# Mutating a helical minibinder against ComGF

The target was ComGF from Enterococcus canis, a competence protein of the kind bacteria use to take up DNA. The sequence may cover only one domain.

Target sequence: MAASLLFISGFVKQIPTIRQQLDGNRQQEWHAFLHQLDHETSGWEYALNSSAILMFKKGSSILKIERYGDVIRKRVNNLGHQPLLTKVYNSKFSLQGSAIKIWVQFESGEEYETWWFPHEKATR

Starting binder, 64 residues: SLEDEFDKLLLKTVEYARENGLVKELEESLAEIDDAIANGEFTEEVLERLFKIAERIMKKGAAQ

Co-folded model of the target and the binder:
């Protein structure tokens, strides 16, 4: 079962996205982050998380989605710097069953959280 | 680099933990160094702390 509950939740929030773009709040950035997270990790095998890092593997390569200063970024083999989310004040990744709870507080004080399901191949 | 060595040790520890049903214990132990990871502080001290975590996980696996 690869369907993400995040995208169902994202559909419910579609209408505020246009208004928030005009108002400058962080909800549009949050929705874009979740979409990009799914895209960038597609085809990678989830390995583990800590509160600061989601780690994935594909062959001998390692992909990290990690907090770095005020961003959440993607790196592959510890190279590069691809910000996926900016103006991050605090964040936490928590494994709960087969889902990861992702919580982010922006520098604005706005907080967002969702349940995110890593793509399959988690082997026990 | 120390970050590369950290990642290699961590992945080996994850593989061991998966094979032995200790993934949750590993994740709980990693909380000890979460702040260092979040701050990008991949020093020899942080790597040493990961070695100690890996040793604990391997000892638990050997005792099963």
């Amino acid at each position: 079962m690869a369907a993400s509950l995040l995208f169902i939740s994202g559909f419910v929030k579609q209408i505020p996205t246009i208004r928030q773009q005009l108002d400058g709040n962080r909800q549009q950035e949050w929705h874009a982050f979740l979409h990009q997270l799914d895209h960038e990790t597609s085809g990678w095998e989830y390995a583990l998380n800590s509160s600061a890092i989601l780690m994935f593997k594909k062959g001998s390569s390692i992909l990290k989605i990690e907090r770095y200063g005020d961003v959440i970024r993607k790196r592959v083999n510890n190279l590069g710097h691809q910000p996926l989310l900016t103006k991050v004040y605090n964040s936490k990744f928590s494994l709960q069953g087969s889902a990861i709870k992702i919580w982010v507080q922006f520098e604005s004080g706005e907080e967002y959280e969702t349940w995110w399901f890593p793509h399959e191949k988690a082997t026990r | 680099s120390l970050e590369d060595e950290f990642d290699k040790l961590l992945l080996k520890t994850v593989e061991y933990a998966r094979e032995n049903g200790l993934v949750k214990e590993l994740e709980e132990s990693l909380a000890e160094i979460d702040d260092a990871i979040a701050n990008g502080e991949f020093t020899e001290e942080v790597l040493e702390r990961l070695f100690k975590i890996a040793e604990r996980i391997m000892k638990k696996g050997a005792a099963q």

The site spanned strand residues, including target E45 to L48, I53, M55, K57, I62, K64 and L95, and loops at S50 to A52 and N77 to N78. Two binder helices lay against it. Below, residues numbered 45 or higher are the target's, and lower numbers are the binder's.

All structures and binding outcomes here were computed, and none was measured. Each mutant was compared with the baseline, the best design up to that point.

## E3M and D4E

The first mutant changed E to M at position 3 and D to E at position 4. E3 had formed salt bridges with target K64 and R75, despite the like-charged E66 nearby, and D4 had hydrogen-bonded to N78.

Computed binding went down. No reliable pose emerged, leaving the new contacts unknown, but uncharged methionine cannot replace a salt bridge.

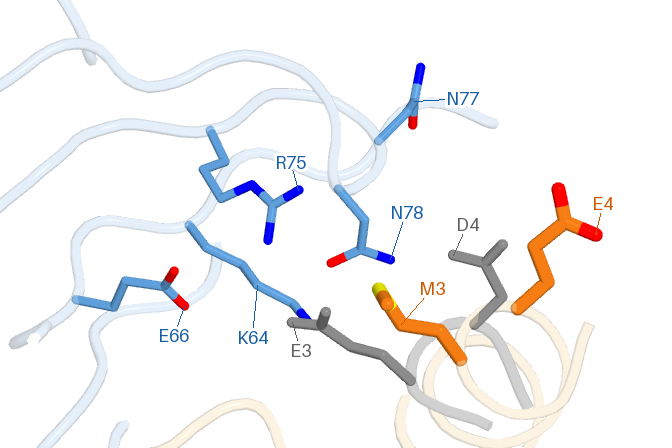
E3M and D4E, with old side chains gray, new ones orange, and target K64, E66, R75 and N78 blue. Dashes in these pictures mark polar contacts in a single prediction; the text follows the consensus of the predictions, so the two can differ.

## R18A and D34E

Next came R to A at position 18 and D to E at position 34. R18 had paired with target E45, packed against A47 and hydrogen-bonded to the Y46 and A47 backbone, close to positive K57. D34 had hydrogen-bonded to S50 and S51.

Computed binding fell, and the complex was uncertain. Alanine offers no polar group, and glutamate may overshoot the serines.

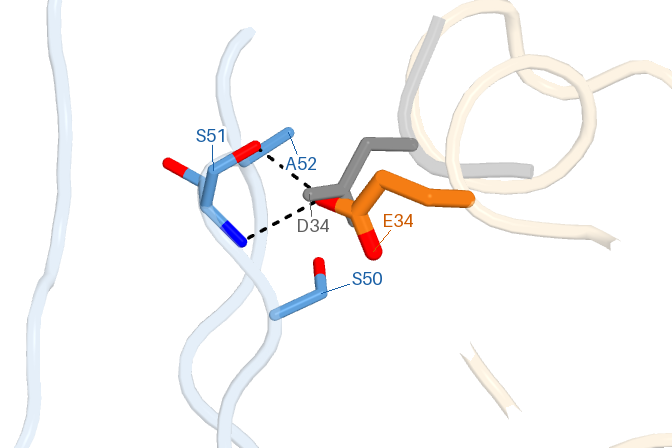
D34E beside target S50, S51 and A52.

## Y16I, D34A and D35E

This mutant combined Y to I at position 16, D to A at position 34 and D to E at position 35. Only D34 had steady contacts, with the target's serine loop.

Computed binding dropped, without a dependable pose. Removing the carboxylate that accepted the serines' hydrogen bonds was the likeliest cause.

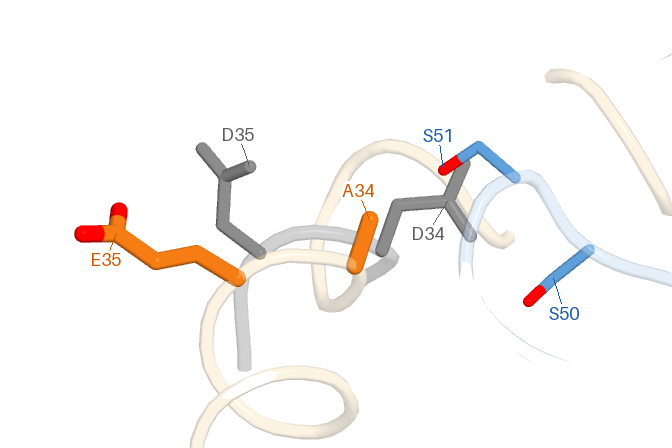
D34A and D35E with target S50 and S51.

## E3N, D4A and V14I

The first helix received E to N at position 3, D to A at position 4 and V to I at position 14. The acids had engaged target K64, R75 and N78, while V14 rested on L48.

Computed binding declined, and placement was unclear. Lost charge or added bulk against L48 could have been responsible.

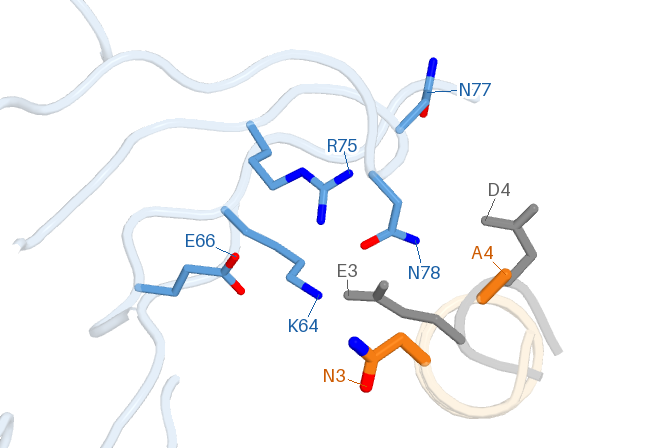
E3N and D4A near target K64, R75 and N78.

## L11E, R18H and D34E

Here L to E at position 11 joined R to H at position 18 and D to E at position 34. L11 had covered target M55 and I62, R18 had reached E45, and D34 had held the serines.

The result was lower computed binding and no trustworthy pose. Among other possible costs, burying a charge against methionine and isoleucine is usually unfavorable.

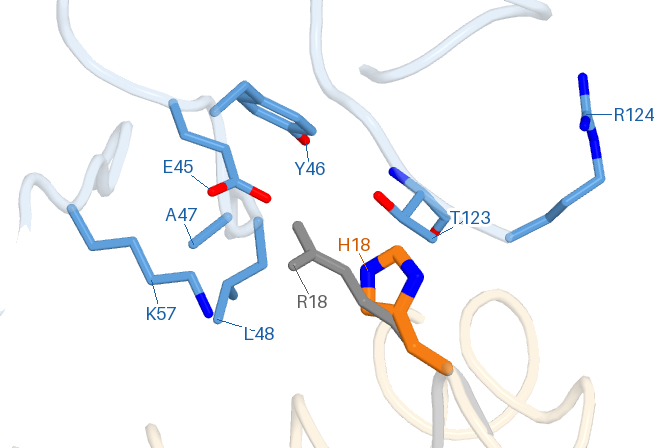
R18H overlaid on the baseline pose, near target E45, Y46 and A47.

## R18K and D34A

The mutations were R to K at position 18, the partner of target E45, and D to A at position 34, the partner of S50 and S51.

Computed binding went down, with no settled arrangement. Lysine preserves the charge whereas alanine cannot bond to the serines, making position 34 the stronger suspect.

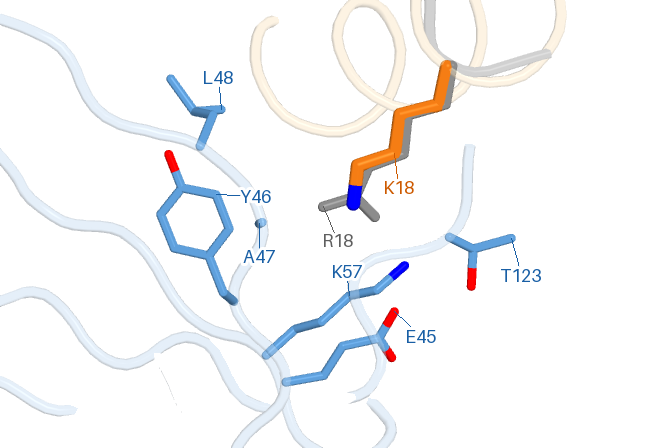
R18K superimposed on the baseline pose, with target E45, Y46 and K57.

## V14K, L30I and I37F

This mutant carried V to K at position 14, L to I at position 30 and I to F at position 37. V14 had packed against target L48, which L30 only grazed, and I37 against I53.

Computed binding decreased, and the pose was doubtful. A long, charged lysine probably suited L48 poorly, and phenylalanine may have crowded I53.

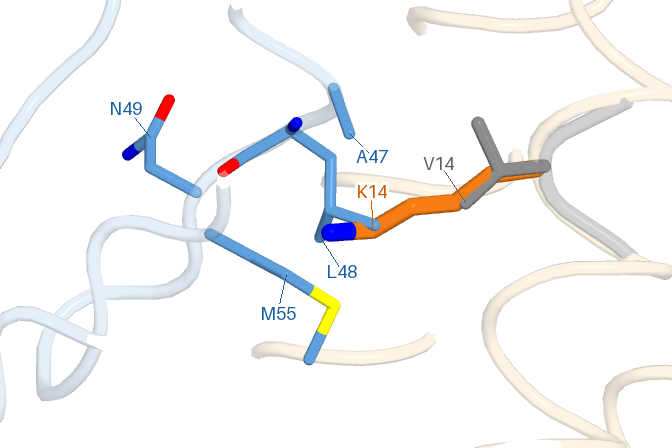
V14K placed on the baseline pose, beside target A47, L48 and M55.

## L11N, E15D and A38Q

L to N at position 11 came with E to D at position 15 and A to Q at position 38. L11 had touched target M55 and I62, E15 had paired with K57, and A38 had brushed A52 and R67.

Computed binding fell, leaving no firm structure. Polar asparagine was plausibly a poor cover for the hydrophobic patch.

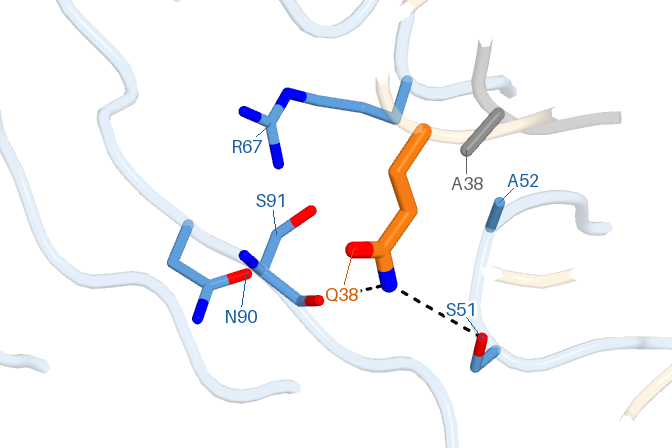
A38Q near target S51, A52 and R67.

## D4M, R18L and D34Q

The changes were D to M at position 4, R to L at position 18 and D to Q at position 34. These residues had hydrogen-bonded to target N78, the Y46 and A47 backbone, and the serine loop, respectively.

Down went computed binding, with no credible pose. Three polar contacts were disturbed together, so their costs could not be separated.

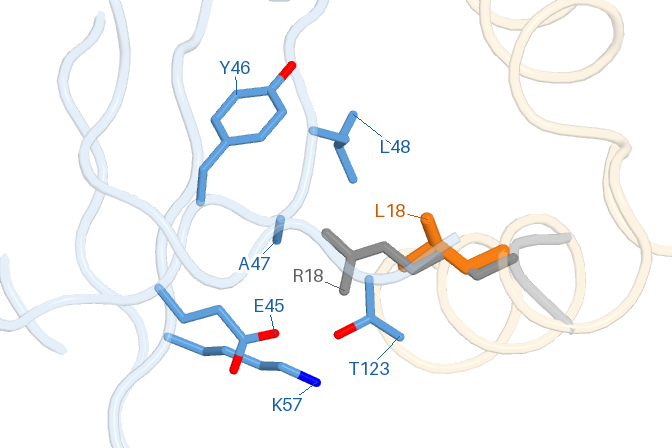
R18L overlaid on the baseline pose, near target E45, A47 and K57.

## E3S and D7Q

This pair was E to S at position 3 and D to Q at position 7. Both acids had formed salt bridges with target K64 and touched N78.

Computed binding weakened, and the binder could not be placed reliably. Leaving K64 without either acidic partner was a likely reason.

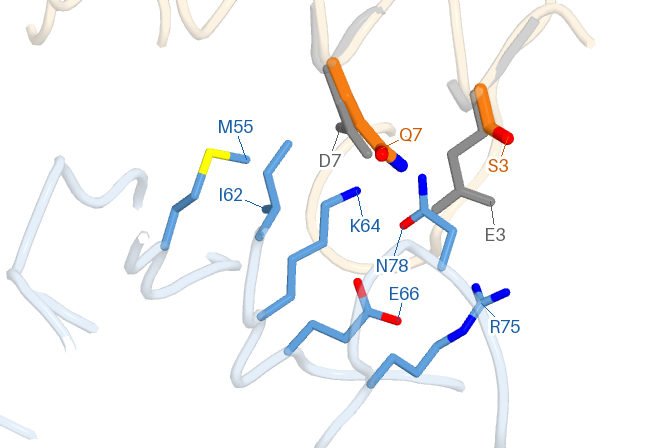
E3S and D7Q on the baseline pose, with target K64, R75 and N78.

## E3W, D4Q and L30E

E to W at position 3 accompanied D to Q at position 4 and L to E at position 30. The acids had both met target N78, E3 also pairing with K64 and R75, while L30 skimmed L48.

Computed binding was lower, and the geometry unresolved. Bulky, neutral tryptophan may have fitted the charged patch badly.

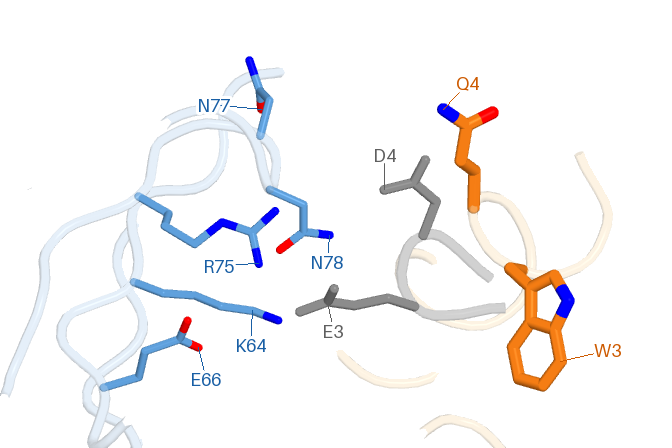
E3W and D4Q superimposed on the baseline pose, near target K64, R75 and N78.

## V14A and R18K

Two first-helix residues changed: V to A at position 14, which lay against target L48, and R to K at position 18, which bonded to E45 and the neighboring backbone.

Computed binding went up sharply, and this mutant became the baseline. A14 still packed against L48, but K18 only grazed E45, so the arginine's bonds were dispensable here. Elsewhere, binder V23 met target L95, K24 hydrogen-bonded to its backbone, and E27 hydrogen-bonded to N49.

Smaller side chains may have let the helices settle closer. R18K had earlier accompanied a decline alongside D34A, so its effect alone remained unknown.

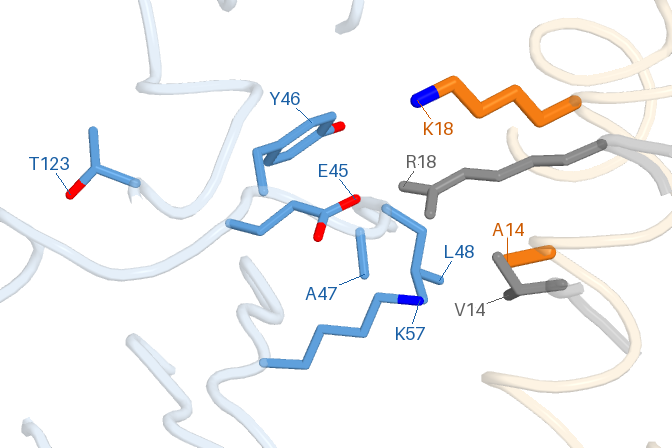
V14A and R18K with target E45, Y46, A47 and L48.

## E3K, A14Q and F42L

The new baseline received E to K at position 3, A to Q at position 14 and F to L at position 42. E3 had paired with target K64 and R75, A14 had touched L48, and F42 had brushed K64.

Computed binding plunged, with no reliable pose. Lysine probably repelled the positive patch, and glutamine may have crowded L48.

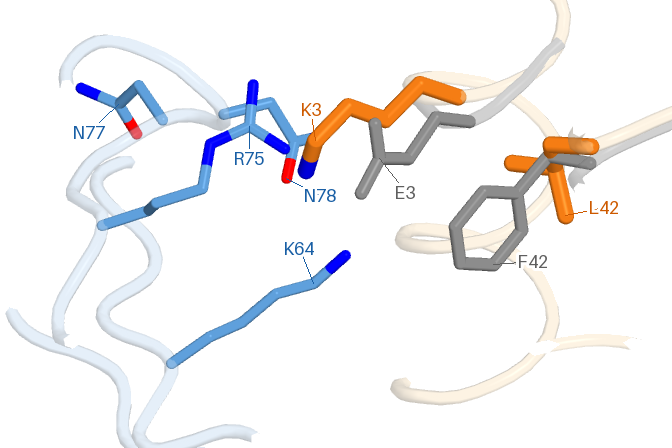
E3K and F42L placed on the baseline pose, near target K64 and R75.

## K24W, I37L and G40L

This mutant had K to W at position 24, I to L at position 37 and G to L at position 40. K24 had hydrogen-bonded to the target's L95 backbone, I37 had packed against A52 and I53, and G40 had grazed Y68.

Computed binding went down steeply. L40 gained packing on Y68, but W24 and L37 made only glancing contacts. Binder E27 lost packing against N49 and S94, and D34 lost its bond to S50. The second helix apparently sat less snugly.

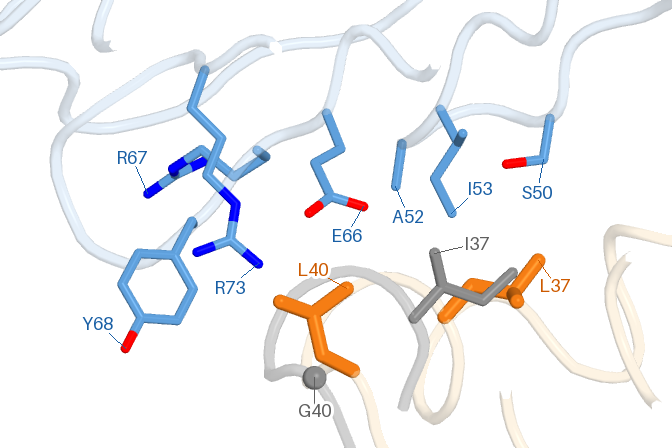
I37L and G40L beside target A52, I53 and Y68.

## D34S, A38G and G40I

D to S at position 34 was combined with A to G at position 38 and G to I at position 40. D34 had bonded to both target serines, while the others lightly touched the region around Y68.

A large fall in computed binding followed. S34 only brushed S51, G38 remained marginal, and I40 found no steady partner. Binder I37 also lost A52, and E27 lost S94. Serine was probably too short, and glycine may have loosened the helix.

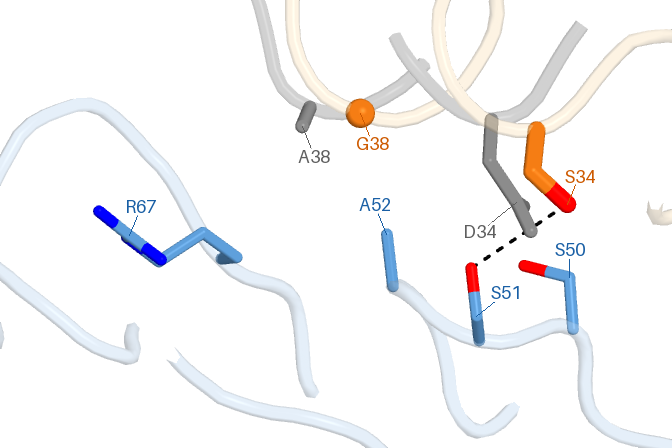
D34S and A38G with target S50, S51, A52 and R67.

## E3Q, E27P and L30A

Here the mutations were E to Q at position 3, E to P at position 27 and L to A at position 30. E3 had paired with target K64 and R75, E27 had engaged N49, S94 and L95, and L30 now rested on S50.

Computed binding dropped heavily, and no clear pose remained. Besides the lost charges, proline likely disrupted the second helix.

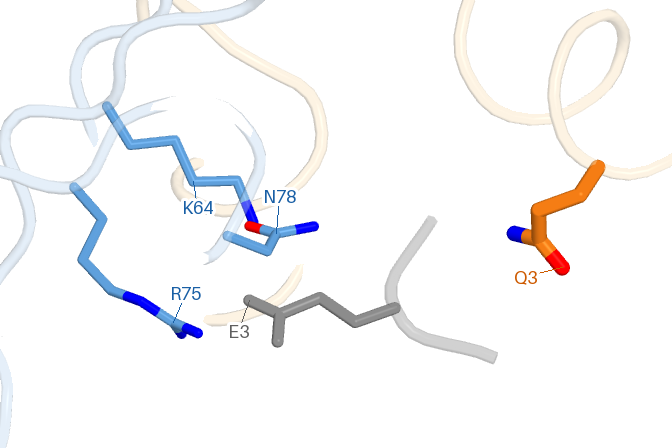
E3Q overlaid on the baseline pose, near target K64, R75 and N78.

## Y16I and A31Q

Y to I at position 16 was paired with A to Q at position 31. Neither original residue had a steady target contact.

Computed binding stayed about level, and the baseline was kept. Neither replacement engaged the target either, suggesting that the earlier decline involving Y16I came from its companion mutations.

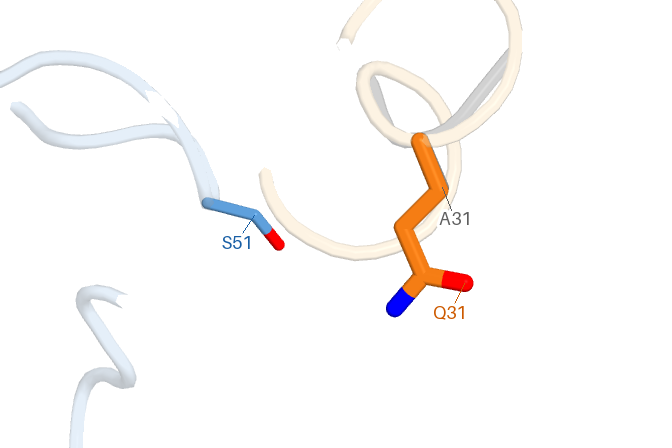
A31Q with target S51.

## E3L, D34E and I37L

This mutant took E to L at position 3, D to E at position 34 and I to L at position 37. The originals had contacted target K64 and R75, the serine loop, and A52 and I53, respectively.

Computed binding sank substantially, without a dependable structure. Altering contacts on both helices at once may have left too little to hold the binder.

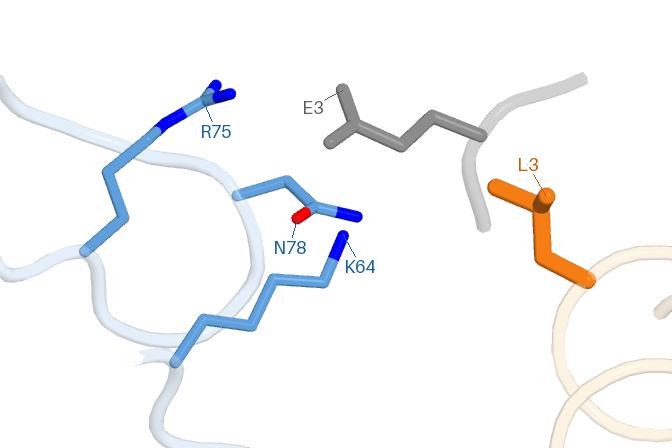
E3L superimposed on the baseline pose, with target K64, R75 and N78.

## L11V, E15L and K24S

L to V at position 11 came with E to L at position 15 and K to S at position 24. L11 had covered target M55 and I62, E15 had paired with K57, and K24 had bonded to the L95 backbone.

Computed binding went up, making this the baseline. V11 kept both partners and added A47 and K57, which L15 also packed against. Binder D7 gained packing on K64. S24 had no steady contact, and the E3–R75, V23–L95 and E27–N49 interactions disappeared.

Broader hydrophobic packing, including against the carbon stem of K57, plausibly outweighed those losses, though no mutation was isolated.

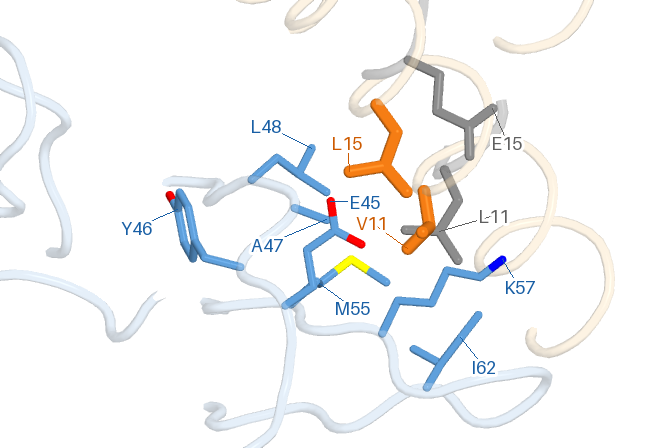
L11V and E15L with target A47, M55, K57 and I62.

## The resulting design

The best design carried L11V, V14A, E15L, R18K and K24S. Its modelled interface was confident, and its computed binding was far above the start.

Final sequence: SLEDEFDKLLVKTALYAKENGLVSELEESLAEIDDAIANGEFTEEVLERLFKIAERIMKKGAAQ

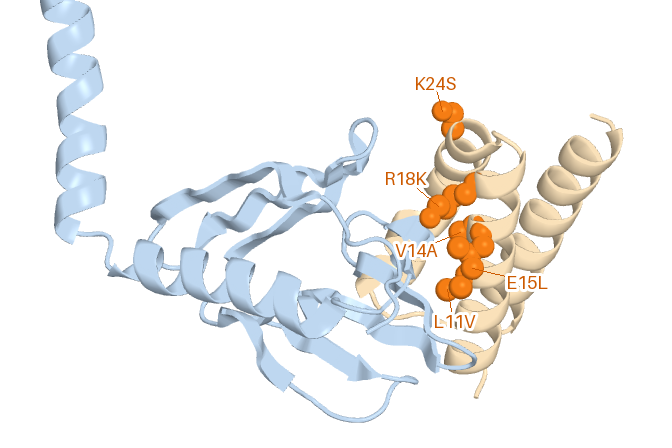
The final complex, with the target pale blue, the binder pale orange and the changed side chains as orange spheres.

## What the target wants

The predictions favored a hydrophobic face on the first helix: binder L10, compact V11, small A14 and L15 over target A47, L48, M55, K57 and I62. Polar contacts flanked it, with acidic E3 and D7 paired with K64, D4 and D7 bonded to N78, and K18 bonded to the Y46 backbone. On the second helix, they favored a short acid at position 34 for S51 and isoleucine at position 37 against S50 and I53.

Computed binding fell whenever E3, D4, D7, D34 or I37 was replaced, position 11 became polar, or position 14 grew. Those changes, and proline within the second helix, looked best avoided, although each was tried only alongside other mutations.